Designing a nanobody against a halobacterial ferredoxin

The site on this ferredoxin from Halobacteria mixes nonpolar side chains with charged ones, mostly acidic, across loops and short helical stretches. A binder that covers such a surface displaces water from both kinds of group, which is favorable for the first and costly for the second. All structures and outcomes described here were predicted by a computational model, and none was measured in an experiment.

Target sequence: MTTESVDGETAYRVSVDLNACDGVFACLVRDDRFVEADGGLVGFDPADAVAPIDRTTEEVTATFRDESIDEAQAAAAACPLDAITVEEREGDA

Starting nanobody (VHH) sequence: QVQLQESGGGLVQAGGSLRLSCAASGSISNIDDAGWYRQAPGKQREFVAISHDDRTRYAGSVKGRFTISRDNAKNTVYLQMNSLEPEDTAVYYCNVYANRQYYWGQGTQVTVSA

This is the structural model for those sequences.
Amino acid sequence: MTTESVDGETAYRVSVDLNACDGVFACLVRDDRFVEADGGLVGFDPADAVAPIDRTTEEVTATFRDESIDEAQAAAAACPLDAITVEEREGDA
Amino acid sequence: QVQLQESGGGLVQAGGSLRLSCAASGSISNIDDAGWYRQAPGKQREFVAISHDDRTRYAGSVKGRFTISRDNAKNTVYLQMNSLEPEDTAVYYCNVYANRQYYWGQGTQVTVSA
């Protein structure tokens, strides 16, 4: 198999464009890994991520390895400003 | 074509309670997301609560004290605010997703005196 995890788990990256995010937080109600961060913008709960949260002034990114990619995709689909991107990473996470 | 009107604000002493209402009127579909946000003078607007289906999330500063609810038959969203503190003083805005877009209300003032 090509992943570092057991069956059912994938590595993926969830990114939020902080310039596009308007603080409505449709993502928070769909995926518990999204949290309110300083400045009224979105962040991630680091306890669920497999690497440190990567935050710049323009983007925040969390990397996960689990079976919950569908929740992240639902949050991205609900974002009114399309600020959220979910990218699956096989073996390169 | 869709209008949101908040009501229920006012002056209340610390420890008191208020219930805000947000009534949607006009040509509106079923409300999907519904949320409350607030802005104090000189501060950025902040998240208070959001509801989607049977799920809710709250800002840490109001969790356990505030409750969002809704009556979809009346196209109305509520915020029950208990154990109010002076730092809850702000203009409160509702926001709803309907007709495939988001709508904002005009706000209602909540003032909590010590």
């Amino acid at each position: 198999m090509t992943t570092e995890s057991v069956d059912g788990e994938t590595a993926y990256r969830v990114s939020v464009d902080l310039n596009a995010c308007d603080g409505v937080f449709a993502c928070l109600v769909r995926d518990d890994r999204f949290v309110e961060a300083d400045g009224g913008l979105v962040g991630f709960d680091p306890a669920d991520a497999v690497a440190p949260i990567d935050r710049t002034t323009e983007e925040v990114t969390a990397t996960f390895r689990d079976e919950s990619i569908d929740e992240a995709q639902a949050a991205a689909a609900a974002c009114p400003l399309d600020a959220i991107t979910v990218e699956e990473r096989e073996g390169d996470a | 074509q869709v209008q949101l009107q908040e009501s229920g604000g006012g002056l209340v002493q610390a420890g008191g309670s208020l219930r805000l209402s947000c009534a949607a009127s006009g040509s509106i579909s079923n409300i999907d997301d519904a949320g409350w946000y607030r802005q104090a003078p000189g501060k950025q607007r902040e998240f208070v609560a959001i509801s989607h289906d049977d799920r809710t999330r709250y800002a840490g500063s109001v969790k356990g004290r505030f409750t969002i609810s809704r009556d979809n038959a009346k196209n109305t969203v509520y915020l029950q605010m208990n154990s109010l503190e002076p730092e809850d003083t702000a203009v409160y805005y509702c926001n709803v997703y309907a007709n495939r877009q988001y709508y904002w209300g005009q706000g209602t003032q909540v003032t909590v005196s010590a």

Residues are numbered sequentially along each chain, not by an antibody scheme. In each round a script made substitutions in the best design so far, called the reference.

Round 1 combined D32E and D33E in CDR1 with R55T in CDR2. The starting nanobody could not be placed reliably on the target, so the old residues had no assignable contacts. Predicted affinity was lower. The variant's placement was also uncertain, leaving no structural explanation, and the start remained the reference.

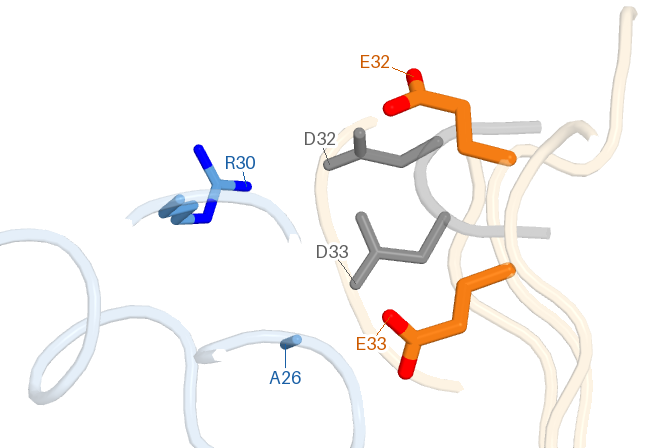
D33E and D32E near target Ala26 and Arg30, with old side chains in gray, new ones in orange and target residues in blue. In every panel, a dashed line is a polar contact in that particular model; a bond that most other predictions lack is treated as absent in the text.

Round 2 made I50L and R57S in CDR2 and Y102W in CDR3, again with no known contacts for the old residues. This variant was predicted to bind worse and was dropped. It too lacked a trustworthy binding geometry, and no single substitution could be blamed.

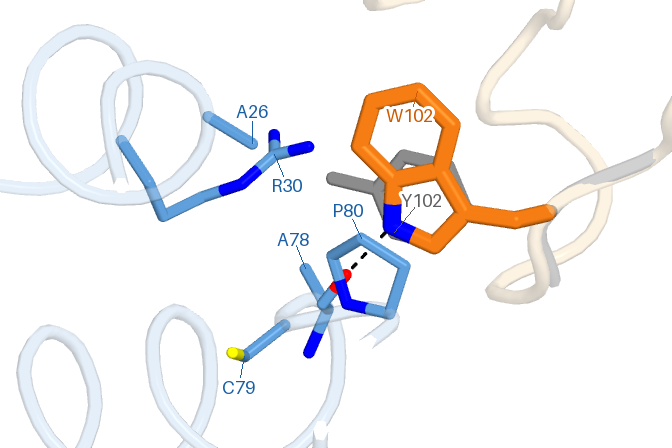
Y102W near target Ala26, Arg30, Ala78 and Pro80, with the old binder laid onto the new pose.

Round 3 introduced D32E in CDR1 and R57K and A59T in CDR2, still on the unplaced starting design. The modelled interaction got stronger, and the variant became the reference. A defined pose appeared, in which binder Lys57 lay against target Leu28 and Val29 and formed a salt bridge with target Asp32. Binder Thr59 hydrogen-bonded to target Glu36, while binder Glu32 only grazed target Arg30. Lysine plausibly suited its spot because its methylenes could cover nonpolar surface while its amine reached an acid, although this round did not separate the three substitutions.

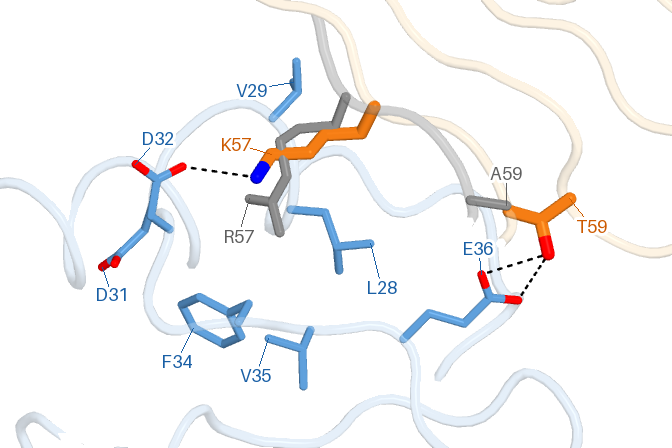
R57K and A59T among target residues including Leu28, Val29, Asp32 and Glu36.

Round 4 tried H52R, T59A and Y102D. Binder His52 had rested on target Val29 and Arg30, hydrogen-bonding to the latter, and Thr59 had bonded to target Glu36. Binder Tyr102 had contacted target Pro80 and hydrogen-bonded to the backbone of target Ala78. Predicted affinity was far lower, and the reference stood. No reliable pose survived. Possible causes included a positive charge beside target Arg30, a missing hydroxyl, and an acid replacing a ring next to nonpolar surface.

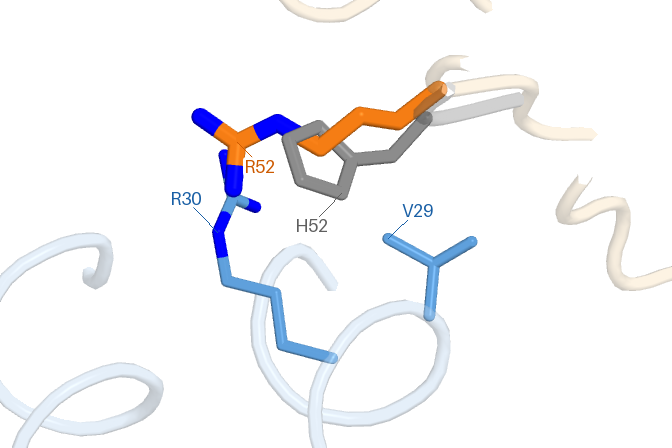
H52R beside target Val29 and Arg30, with the variant laid onto the earlier design's pose.

Round 5 made K57F alone, replacing the lysine that spanned target Leu28, Val29 and Asp32. The predicted effect was strongly negative, so lysine stayed. The variant could no longer be positioned with confidence. Phenylalanine offers nonpolar surface but cannot form a salt bridge, suggesting that this position needed the charge, a flexible chain, or both.

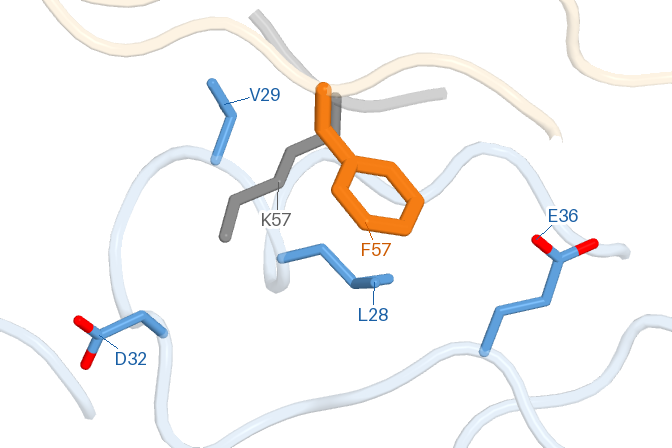
K57F with target Leu28, Val29, Asp32 and Glu36.

Round 6 brought T56I in CDR2 together with A98V and Y102H in CDR3. Binder Thr56 had brushed target Val29, Ala98 had no consistent partner, and Tyr102 had engaged target Ala78 and Pro80. The design was predicted to bind better, and all three were carried forward. Ile56 and Val98 remained as peripheral as their predecessors, His102 kept both of tyrosine's interactions, and binder Tyr97 newly settled against target Ala78. These modest contact changes did not reveal which substitution helped.

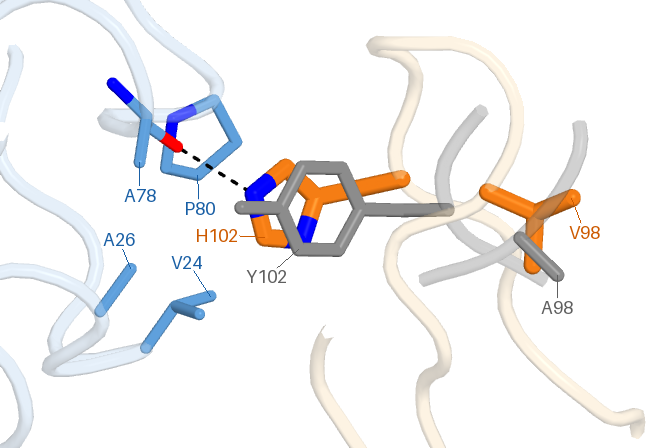
Y102H and A98V with target Val24, Ala26, Ala78 and Pro80.

Round 7 tested T59N at the threonine that hydrogen-bonded to target Glu36. The modelled interaction got weaker, and threonine was retained. Asn59 made only glancing contact with the glutamate. An amide can donate hydrogen bonds, but its reach and geometry apparently fitted less well here.

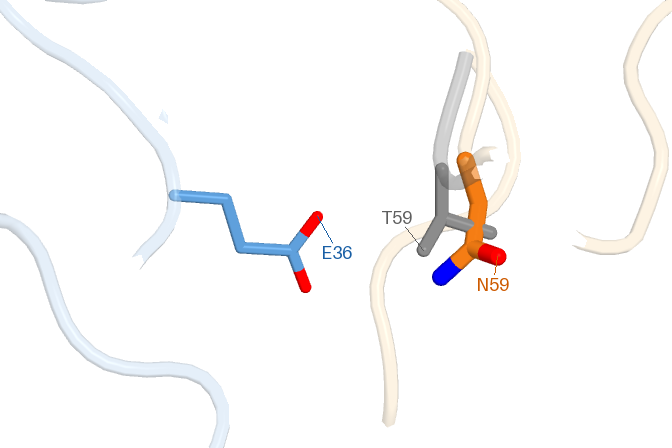
T59N beside target Glu36.

Round 8 combined I28V in CDR1 with K57R and T59A. Binder Ile28 had no lasting target contact, Lys57 had met target Leu28, Val29 and Asp32, and Thr59 had bonded to target Glu36. Predicted affinity was lower, and the set was discarded. Arg57 preserved the salt bridge and the Val29 contact and hydrogen-bonded to the backbone of target Leu28, whereas Val28 and Ala59 did not steadily engage the target. The lost bond to Glu36 was a plausible cause, though it was not isolated here.

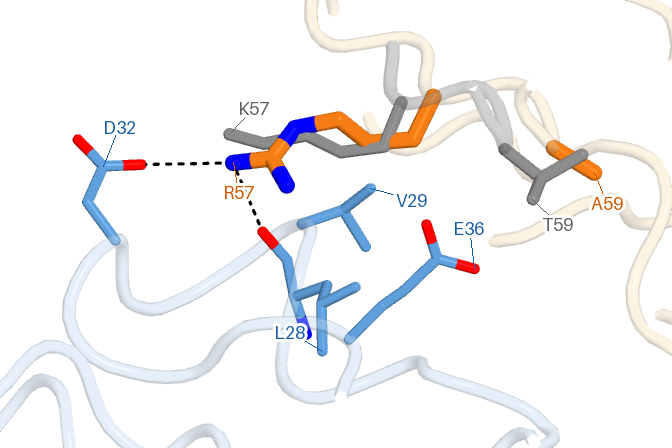
K57R and T59A with target Leu28, Val29, Asp32 and Glu36.

Round 9 made E32P, S51F and Y97D, one in each CDR. In the reference, binder Glu32 now formed a salt bridge with target Arg30, Ser51 lightly touched target Val29, and Tyr97 leaned on target Ala78. The variant was predicted to bind much worse and was not kept. It had no dependable pose. Proline might have distorted the loop, phenylalanine might have crowded the interface, or aspartate might have been repelled by the acidic target.

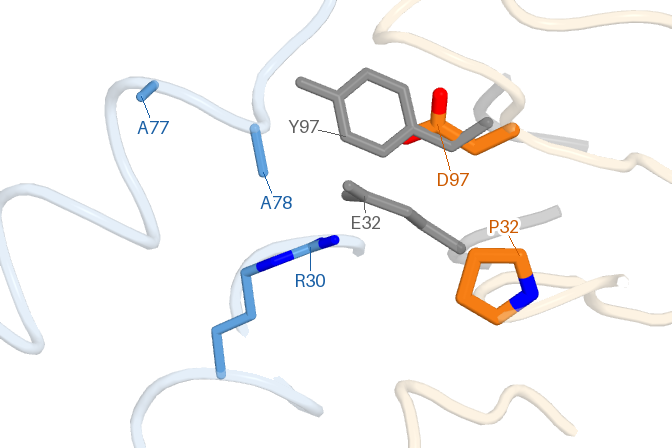
Y97D and E32P with target Arg30, Ala77 and Ala78.

Round 10 made Y97A alone, removing the ring that lay against target Ala78. The predicted effect was positive, making this the new reference. Ala97 had no persistent target contact, and the salt bridge from binder Glu32 to target Arg30 also disappeared. The contacts therefore did not explain the gain, but both interactions were evidently dispensable in the model.

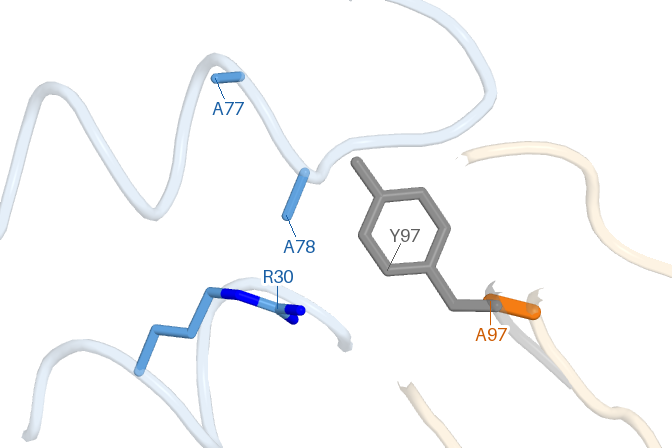
Y97A near target Arg30, Ala77 and Ala78.

Round 11 tested T59A by itself, deleting the hydroxyl that bonded to target Glu36. Predicted affinity fell, and Thr59 stayed. Alanine scarcely reached the glutamate, which supported the inference that this hydrogen bond mattered and that its loss had contributed in rounds 4 and 8.

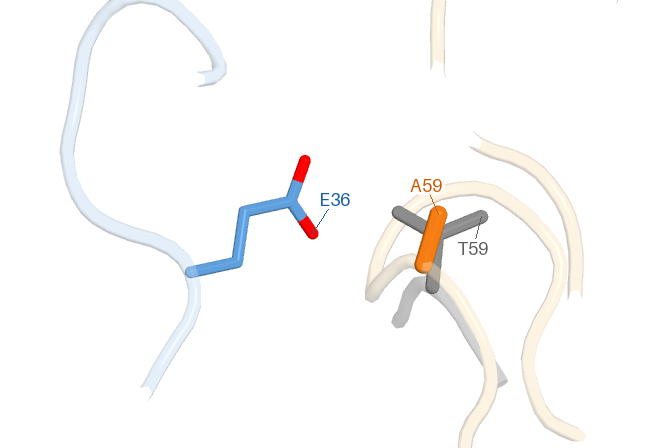
T59A beside target Glu36.

Round 12 introduced R100N in CDR3, where arginine had hydrogen-bonded to the backbone of target Ala77. The modelled interaction got stronger, and Asn100 entered the reference. It bonded to the same backbone. Since a backbone partner needs no countercharge, the shorter, neutral residue may have done the same job with less loss of flexibility.

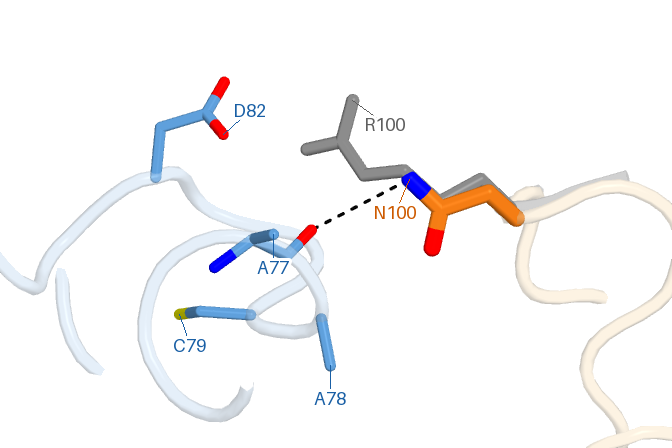
R100N with target Ala77, Ala78, Cys79 and Asp82.

Round 13 made D53E at a CDR2 position with no regular target partner. Predicted affinity was essentially unchanged, and the reference kept Asp53. Glu53 found no partner either, consistent with a conservative change outside the contact surface.

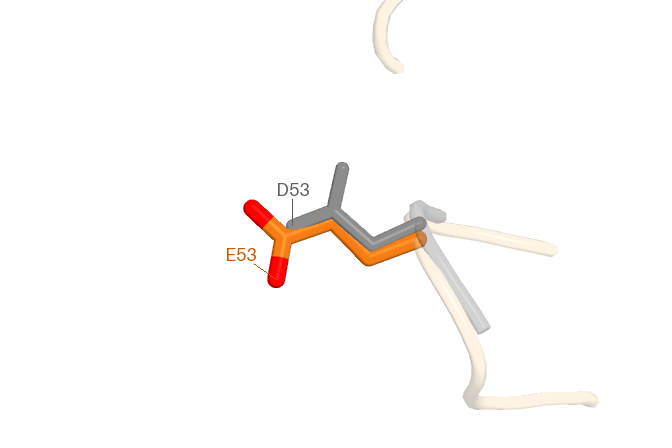
D53E, with no target residue close enough to be drawn.

Round 14 tried T59S, again at the hydrogen-bond partner of target Glu36. The variant was predicted to bind worse and was set aside. Serine kept the bond, so a hydroxyl alone did not account for threonine's advantage. Taken with the alanine and asparagine results, this suggested that threonine's branched shape helped hold the donor, or the surrounding chain, in a useful orientation.

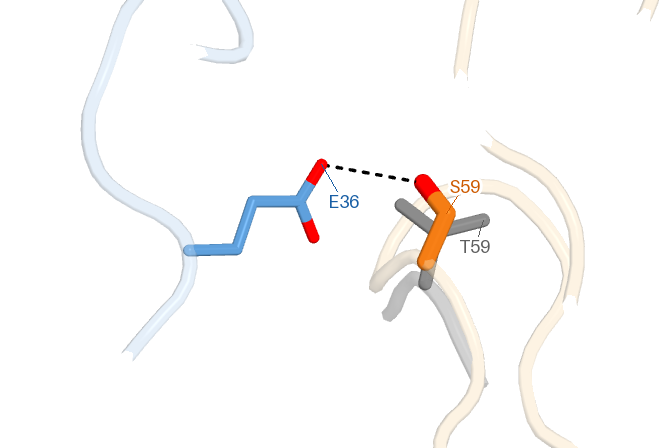
T59S beside target Glu36.

Round 15 made H102Y, restoring the starting residue where histidine by now contacted only target Pro80. The predicted effect was negative, and histidine remained. Tyrosine touched target Val24 as well as Pro80 and hydrogen-bonded to the backbone of target Ala78, so the contacts did not explain the loss. The comparison did hint that Y102H had contributed in round 6.

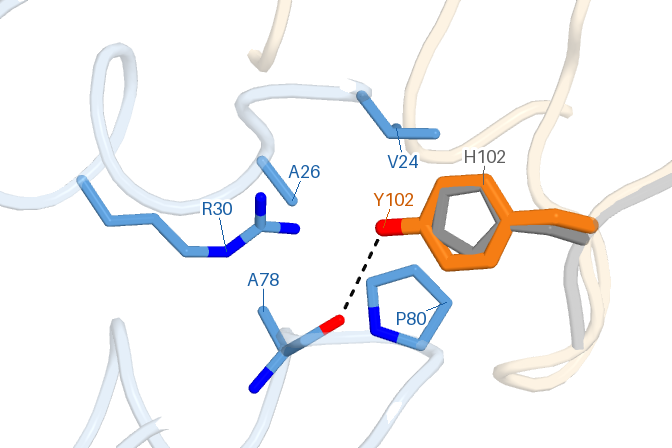
H102Y with target Val24, Ala26, Arg30, Ala78 and Pro80.

Round 16 made D33T in CDR1, where aspartate formed a salt bridge with target Arg30. The modelled interaction got far weaker, and Asp33 was kept. Thr33 only skimmed target Ala26, Val29 and Arg30, and the salt bridge between binder Arg55 and target Asp32 was lost too. Binder Asp33 therefore seemed to act as an anchor that also helped position CDR2.

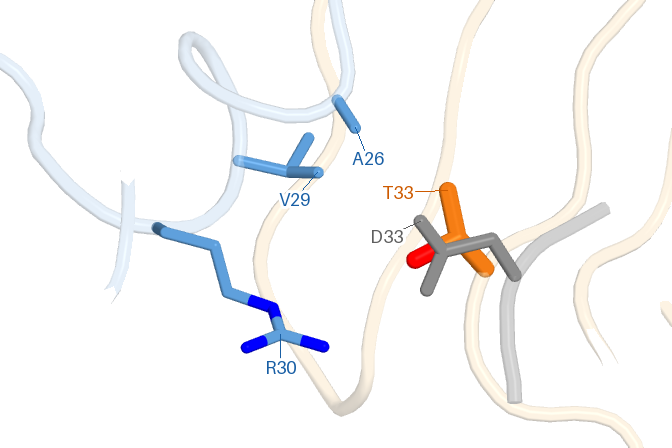
D33T with target Ala26, Val29 and Arg30.

The best design overall came from round 12 and carried D32E, T56I, R57K, A59T, Y97A, A98V, R100N and Y102H. It was predicted to bind far better than the start, although confidence in its interface was only moderate.

Final sequence: QVQLQESGGGLVQAGGSLRLSCAASGSISNIEDAGWYRQAPGKQREFVAISHDDRIKYTGSVKGRFTISRDNAKNTVYLQMNSLEPEDTAVYYCNVAVNNQHYWGQGTQVTVSA

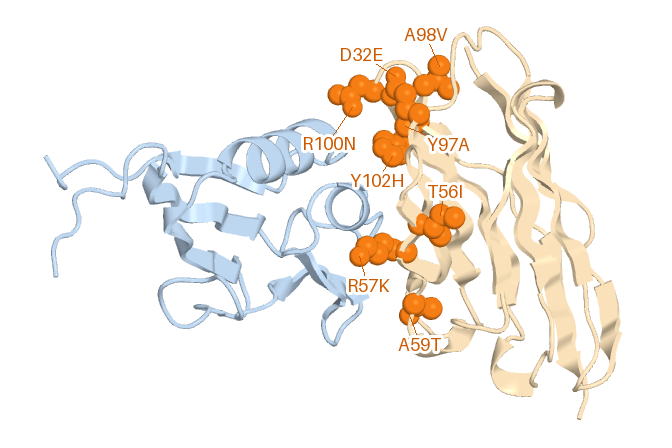
The whole final complex, with the target in pale blue, the binder in pale orange and side chains that differ from the start as orange spheres.

The predictions favored a binder that covered the target's nonpolar residues and paired the charges beside them. Binder Ile50, His52, Arg55 and Lys57 gathered around target Val29, with His52 also hydrogen-bonding to target Arg30. In the binder framework, which was never varied, Tyr37 and Trp104 covered target Val24, Phe47 met target Phe25, and Arg45 paired with target Asp22.

The clearest predicted preferences were for aspartate at binder position 33, facing target Arg30, and a flexible cation such as lysine at 57, joining binder Arg55 at target Asp32. The model also favored threonine at 59 for target Glu36, a small side chain at 97, asparagine at 100 for the target Ala77 backbone, and histidine at 102 against target Pro80. It disfavored neutral replacements at 33 and 57 and every alternative tried at 59. Extra contacts were no guarantee of higher predicted affinity, since tyrosine at both 97 and 102 touched more of the target than the smaller residue that outperformed it.